# An antibody Fv against a cyanobacterial DUF1830 protein

This site on a DUF1830 domain-containing protein from Cyanophyceae poses a problem of mixed chemistry. Nonpolar side chains on its strands and loops lie beside charged groups and exposed backbone, so a binder must cover a greasy patch while replacing the hydrogen bonds that neighbouring groups make with water.

Target: MNSLSSQASPKNLCCYVNSTRHIQIARIIDVPNWYFERVVFPGERLMFEAPLEAHLEIHTGSMASAILMDTIPCERLRVRSSVSAASL

Starting Fv: VH: QVQLVQSGAEVKKPGASVKVSCKASGYTGDNDFMNWVRQAPRQGLEWMGMIYPPYGAARYAQKFKDRVTMTRDTSTSTVYMELSSLRSEDTAVYYCARSVEEDDDLIIVYWGQGTLVTVSS VL: DIVMTQTPLSLSVTPGQPASISCRSSESLLYSSGKNGLYWYLHKPGQPPQLLIYLASNRFSGVPDRFSGSGSGTDFTLKISRVEAEDVGVYYCMQDEHFPDTFGGGTKVEIK

Backbone model:
């Protein structure tokens, strides 16, 4: 982990699973000069890299306007060295 | 009522690609997934993947992942399924099928008329 | 991929008599909500498939009440209380709990 970059925190591999039966929009908007947004299908495992201090917002994609459903610290989504992204 | 109208039958050689269109008509609301399902002669139904038209995002069954591409033209309410590197076993009727929300769950309800794709030497 | 096994492969039924079709999945189809991701479709010749039953036991709008679905987990049944001539076709179960969606092999229903 390289935490010494002058412009960015080191990124870590994270895994989020949409365990619902609805489309979701996963967003990170609390990192300066960096924006992340992905569609996550029902049951899909999303692998992504992010600073651990960032928060992943989960929004519904099935309504006329998106509703924030959850905000998750990326630290809770971190893939440990004993578990590869491919095995999940 | 929702109506799904697909493009006409196609005859292709092995190694070619085919692009099947599916146009939605009638108001459908904010929805949702368009699925593609095929049926080879004397075989059952096989789900290929889905597209979420608002974002153009698609997810494919692993079997087709390297050969299928699903796209959308929002101005015409049309989705497309393109299957490349065709083989004789890809001969099938290809259906588009729209999911709707029922009791907070997505359910495949409306089907297009089907498009016969024949792959022969 | 989840294997969906239907029995029987075909049925020949006297009009007015009941019919029963079994669908067994290789893994549980229970959602975390407690609903079952199991669906029944009828595919008549020359027509696209049509939805009969969703979430194991719910009749879709416009489907006659002689059709009923039951079961949970891995074992599911479609029953037709009185088979009519319009019920002829191939019946498929489908699951959407485990990606990718998969269909059973089908059960052909005929009138004798």

All structures and binding effects here are computed, not measured. Numbering is sequential along each chain. Each round mutates the template, meaning the best design so far.

## CDR-H2 and the nonpolar patch

Round 1 combines VH A57I and R59L. The alanine lies against target V39 and F41, while the arginine contacts target F41 and E44 and hydrogen-bonds to the P42 backbone. Should the binder carry both, its predicted affinity falls sharply. No reliable pose emerges; crowding or lost polar bonding could be responsible.

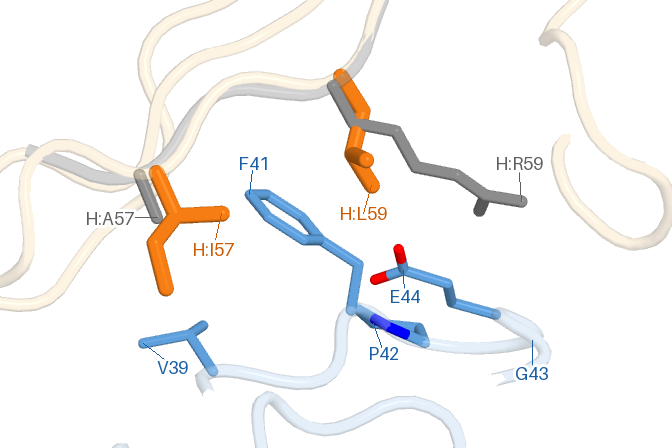
VH A57I and R59L laid onto the template's pose near target V39, F41 and E44, with old side chains gray, new ones orange and target residues blue. In every panel, a dashed line is a polar contact in that particular model; the text counts only contacts that most of the models share.

## CDR-L1 and CDR-H1 at the target's loops

Round 2 makes VL Y31H, where the tyrosine rests on target R21. Following this mutation, the modelled complex is more stable, and the variant becomes the template. Histidine keeps that contact and adds a hydrogen bond to the target S19 backbone, which probably helps. Target R21 also gains a salt bridge with VH D105 and a hydrogen bond with VL Y39, though it loses its bond to the VL D96 backbone.

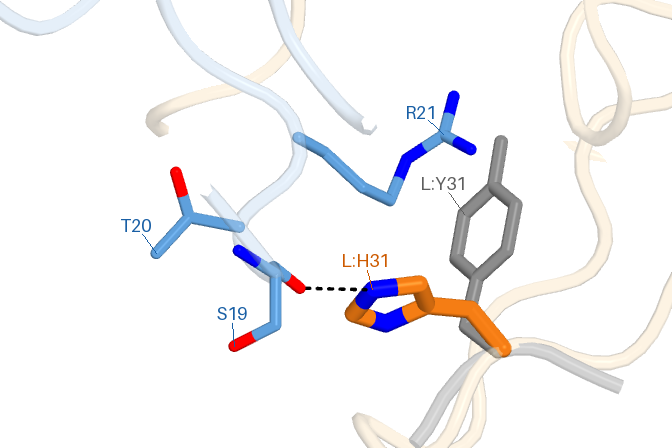
VL Y31H beside target S19 and R21.

Round 3 pairs VH D30P with VL G37L. The aspartate contacts target S62, and the glycine only grazes target R21. The pair is predicted to leave the Fv better able to bind, and both are carried forward. Proline stays on S62 and leucine rests against R21. VH R59 gains a salt bridge to target E44 and VH E101 a hydrogen bond to target H22, while VL E97 loses its bridge to R21. Loop stiffening, added packing or both may contribute.

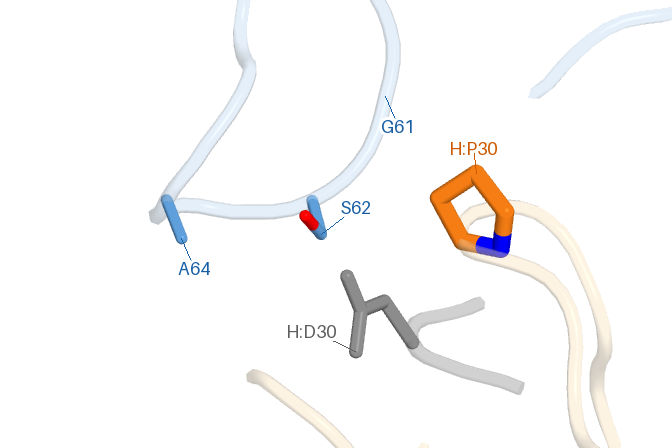
VH D30P near target G61 and S62.

## The CDR-H2 tyrosines and the polar VH loops

Round 4 introduces VH Y55V and D105W. The tyrosine covers target I25, E37, V39 and M63, and the aspartate pairs with target R21. Relative to the template, the mutations greatly weaken the computed association. There is no dependable pose, but losing both a broad ring and a charge pair is a plausible cause.

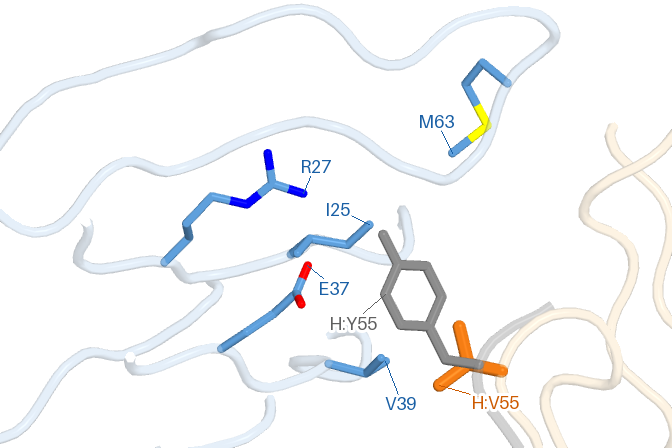
VH Y55V with target I25, E37, V39 and M63.

Round 5 is VH Y52F, at a ring touching target I23, V39 and F41. Predicted affinity is maintained, and the template stays. Phenylalanine keeps these contacts and reaches target G61, suggesting that the hydroxyl is dispensable.

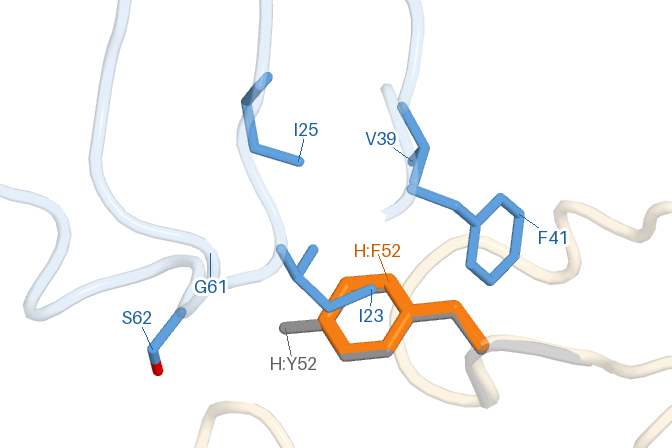
VH Y52F among target I23, V39, F41 and G61.

Round 6 makes VH N31D and D105S. The asparagine lies against target I23 and hydrogen-bonds to its backbone; the aspartate bridges to target R21. With both mutations, the Fv is expected to grip less well. Neither replacement keeps the old bond, probably because aspartate lacks the amide's donor group and serine lacks a charge. Either loss could matter.

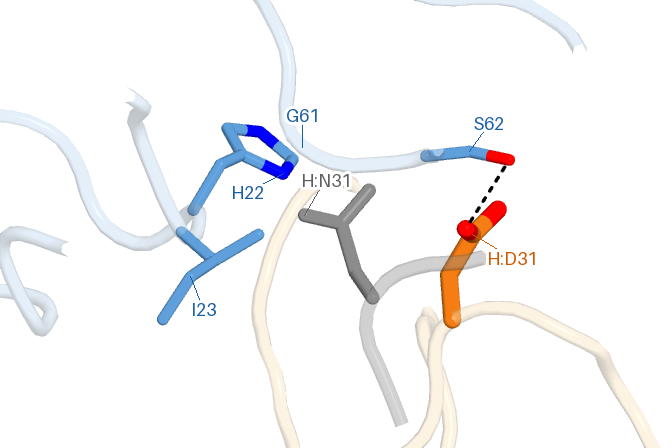
VH N31D near target I23, G61 and S62.

Round 7 combines VH D104I and D105G. The first aspartate skims target R21 and H22, and the second pairs with R21. Should the binder carry these mutations, its computed affinity drops steeply. Isoleucine contacts R21, but glycine cannot keep the salt bridge. Removing negative charge beside an arginine probably hurts, and glycine may also loosen CDR-H3.

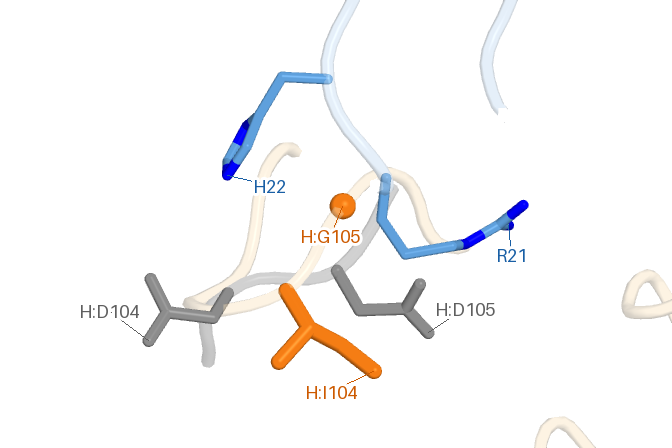
VH D104I and D105G beside target R21 and H22.

Round 8 makes VH Y55R alone, replacing the ring over target I25, E37, V39 and M63. The resulting complex is predicted to be less stable. Arginine keeps the nonpolar neighbours and forms a salt bridge with E37, while the bridge from VH R59 to target E44 disappears. A flat ring seems to suit this patch better than a flexible, charged chain.

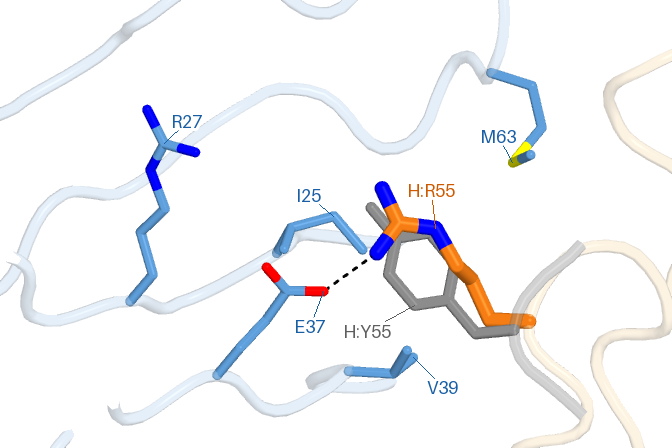
VH Y55R with target I25, E37, V39 and M63.

## Around the target's S19–I23 loop

Round 9, VH E101D, shortens a side chain that hydrogen-bonds to target H22. The variant is expected to bind about as well, and is not kept. Aspartate scarcely reaches H22, so that bond may be worth little, or a new contact between VH L106 and target R21 may compensate.

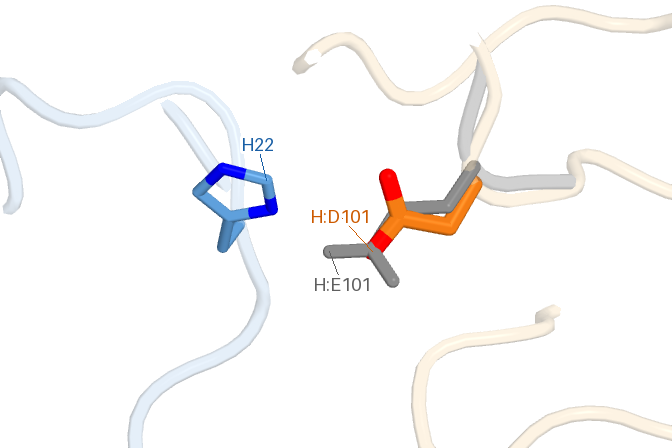
VH E101D beside target H22.

Round 10 makes VL S32K, at a serine that brushes target S19. Relative to the template, the modelled association is essentially unaltered, so serine stays. Lysine lies more fully against S19, apparently to little benefit.

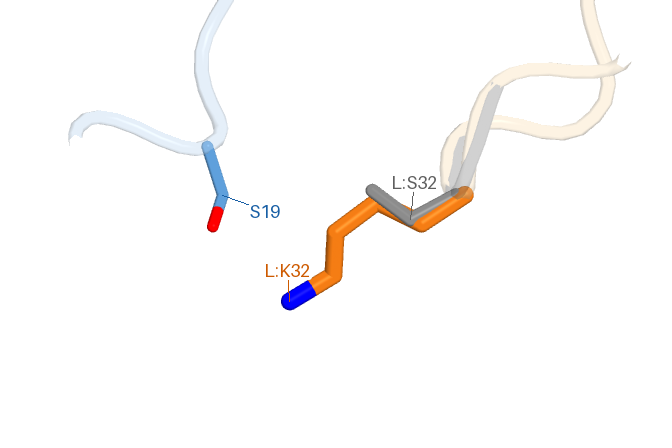
VL S32K beside target S19.

Round 11 pairs VH N31F and R59K. The asparagine bonds to the target I23 backbone, and the arginine touches target F41 and bridges to E44. Predicted affinity is much worse. Phenylalanine contacts target I23, G61 and S62 without the hydrogen bond, and lysine keeps F41 but misses E44. Extra packing seems a poor exchange for these polar bonds, though the mutations' shares cannot be separated.

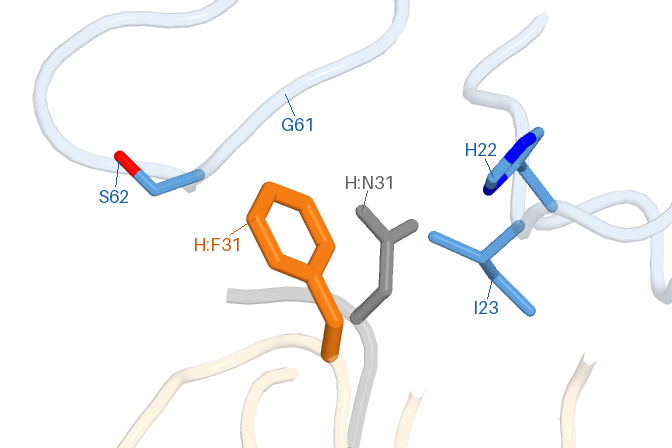
VH N31F near target I23, G61 and S62.

Round 12 combines VH N31F with VL Y39W, replacing residues that hydrogen-bond to the target's I23 backbone and R21, respectively. With these, the modelled Fv grips worse. Phenylalanine rests on target S62 and tryptophan hardly meets R21. Both hydrogen bonds are gone, which probably contributes.

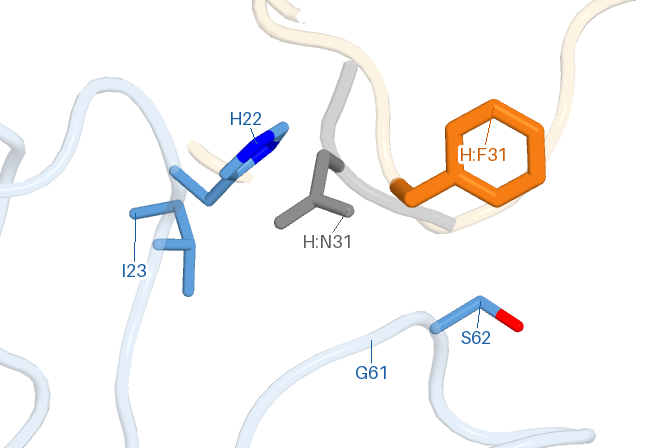
VH N31F with target H22, I23, G61 and S62.

Round 13, VL L37Y, enlarges the side chain lying against target R21. Should the binder carry it, affinity is expected to fall. Tyrosine still contacts R21, but VH D105 loses its salt bridge there and the contacts with target H22 rearrange. The larger ring may displace CDR-H3.

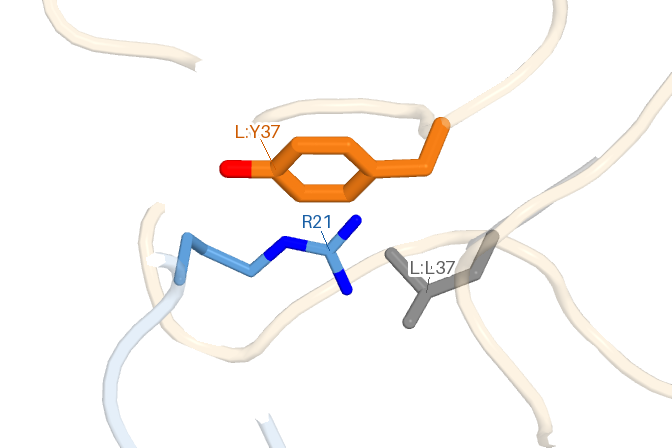
VL L37Y beside target R21.

## Target F41, P42 and the neighbouring R21

Round 14 introduces VH M50W and R59P. Both original residues touch target F41, and the arginine also pairs with target E44. Following these mutations, the computed complex is far less stable and has no trustworthy pose. Tryptophan may crowd F41, and proline may distort the binder's strand as well as removing the charge.

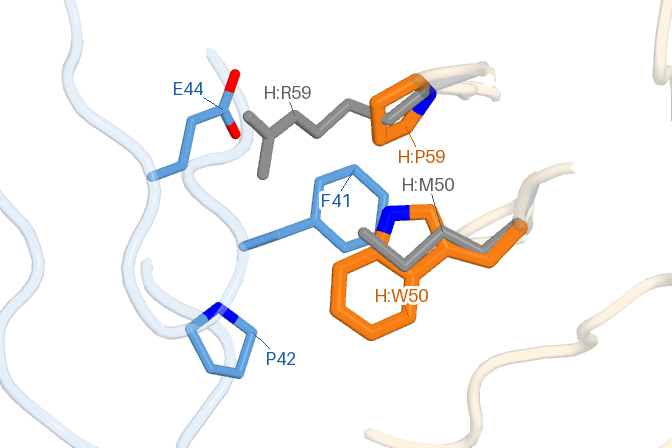
VH M50W and R59P laid onto the template's pose near target F41, P42 and E44.

Round 15 makes VH L106A. The leucine contacts target H22 and P42, and its backbone hydrogen-bonds to target R21. The variant is predicted to be about as able to bind, and the template stands. Alanine makes only glancing contact, while VH F33 picks up target F41 and P42, perhaps making up the difference.

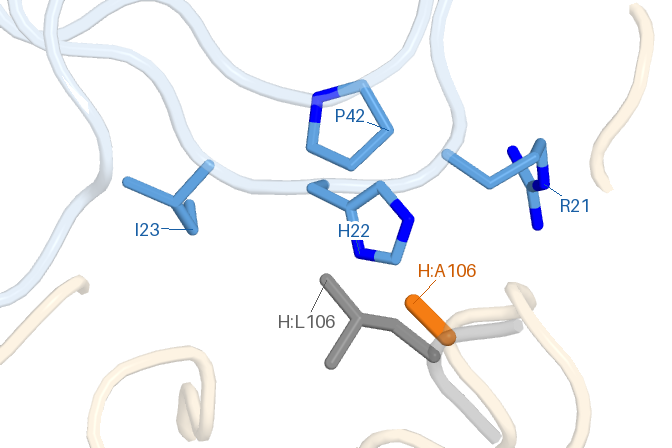
VH L106A near target R21, H22 and P42.

Round 16 pairs VL H31E and S32H. The original histidine rests on target R21 and bonds to the backbone of target S19, a residue the serine just reaches. Relative to the template, the predicted association weakens. Glutamate finds no lasting contact, and the new histidine leans on S19 without a hydrogen bond. The ring probably needs to sit at VL position 31.

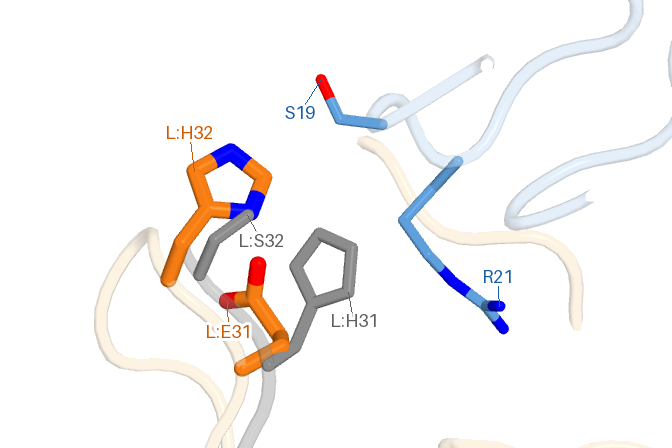
VL H31E and S32H beside target S19 and R21.

Round 17 combines VH F33L and L106N. The phenylalanine touches target I23; the leucine touches target H22 and P42 and bonds through its backbone to R21. Predicted affinity improves, and both mutations are kept. VH L33 reaches target F41 as well as I23, VH A57 regains F41, and VH N106 keeps the backbone bond. A closer fit around F41 is possible, but weaker variants gain similar contacts, so these alone do not explain the result.

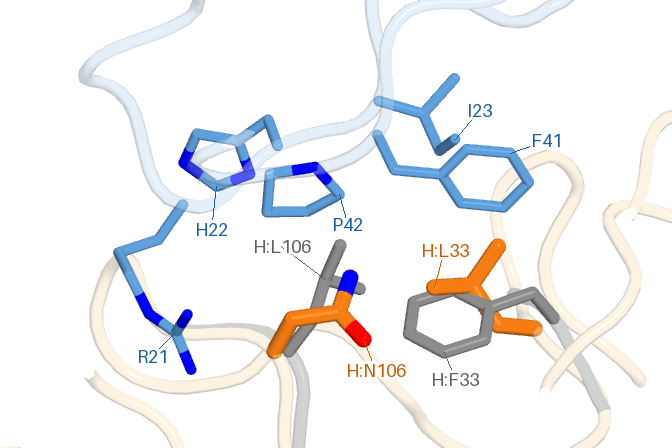
VH F33L and L106N among target R21, I23 and F41.

## What the site asks of a binder

The round 17 variant ranks highest, with predicted binding far better than the start. It carries VH D30P, F33L and L106N, and VL Y31H and G37L.

Final Fv: VH: QVQLVQSGAEVKKPGASVKVSCKASGYTGPNDLMNWVRQAPRQGLEWMGMIYPPYGAARYAQKFKDRVTMTRDTSTSTVYMELSSLRSEDTAVYYCARSVEEDDDNIIVYWGQGTLVTVSS VL: DIVMTQTPLSLSVTPGQPASISCRSSESLLHSSGKNLLYWYLHKPGQPPQLLIYLASNRFSGVPDRFSGSGSGTDFTLKISRVEAEDVGVYYCMQDEHFPDTFGGGTKVEIK

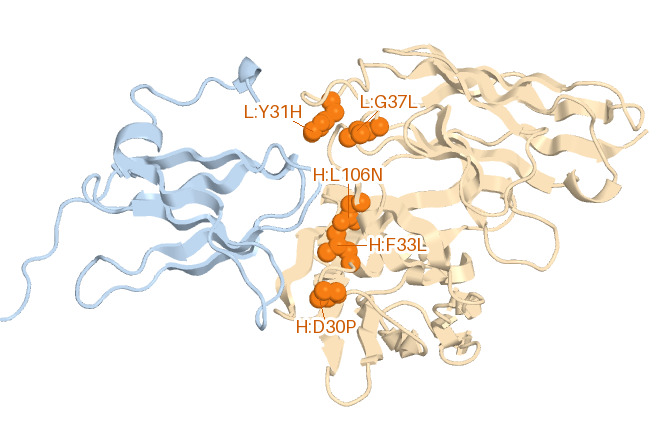
The final complex, with the target pale blue, the binder pale orange and side chains that differ from the start as orange spheres.

The predictions favor nonpolar cover over target I23, I25, V39 and F41: aromatic rings at VH 52 and 55, with the less bulky VH L33, M50 and A57 around F41. At the borders of this patch, they favor VH R59 paired with target E44 and an amide at VH 31 that can bond to target backbone.

Around target R21, they favor acidic partners at VH 105 and VL 96, hydrogen bonds from VL Y39 and the VH 106 backbone, and packing from VL L37 and H31, the latter also bonding to target S19.

VH Y52F, E101D and L106A, and VL S32K, appear tolerated. The models disfavor arginine at VH 55 and tyrosine at VL 37. On the less direct evidence of paired mutations, they also argue against adding bulk at VH 50 or 57, and against replacing VH N31, R59 or D105, or VL H31 or Y39.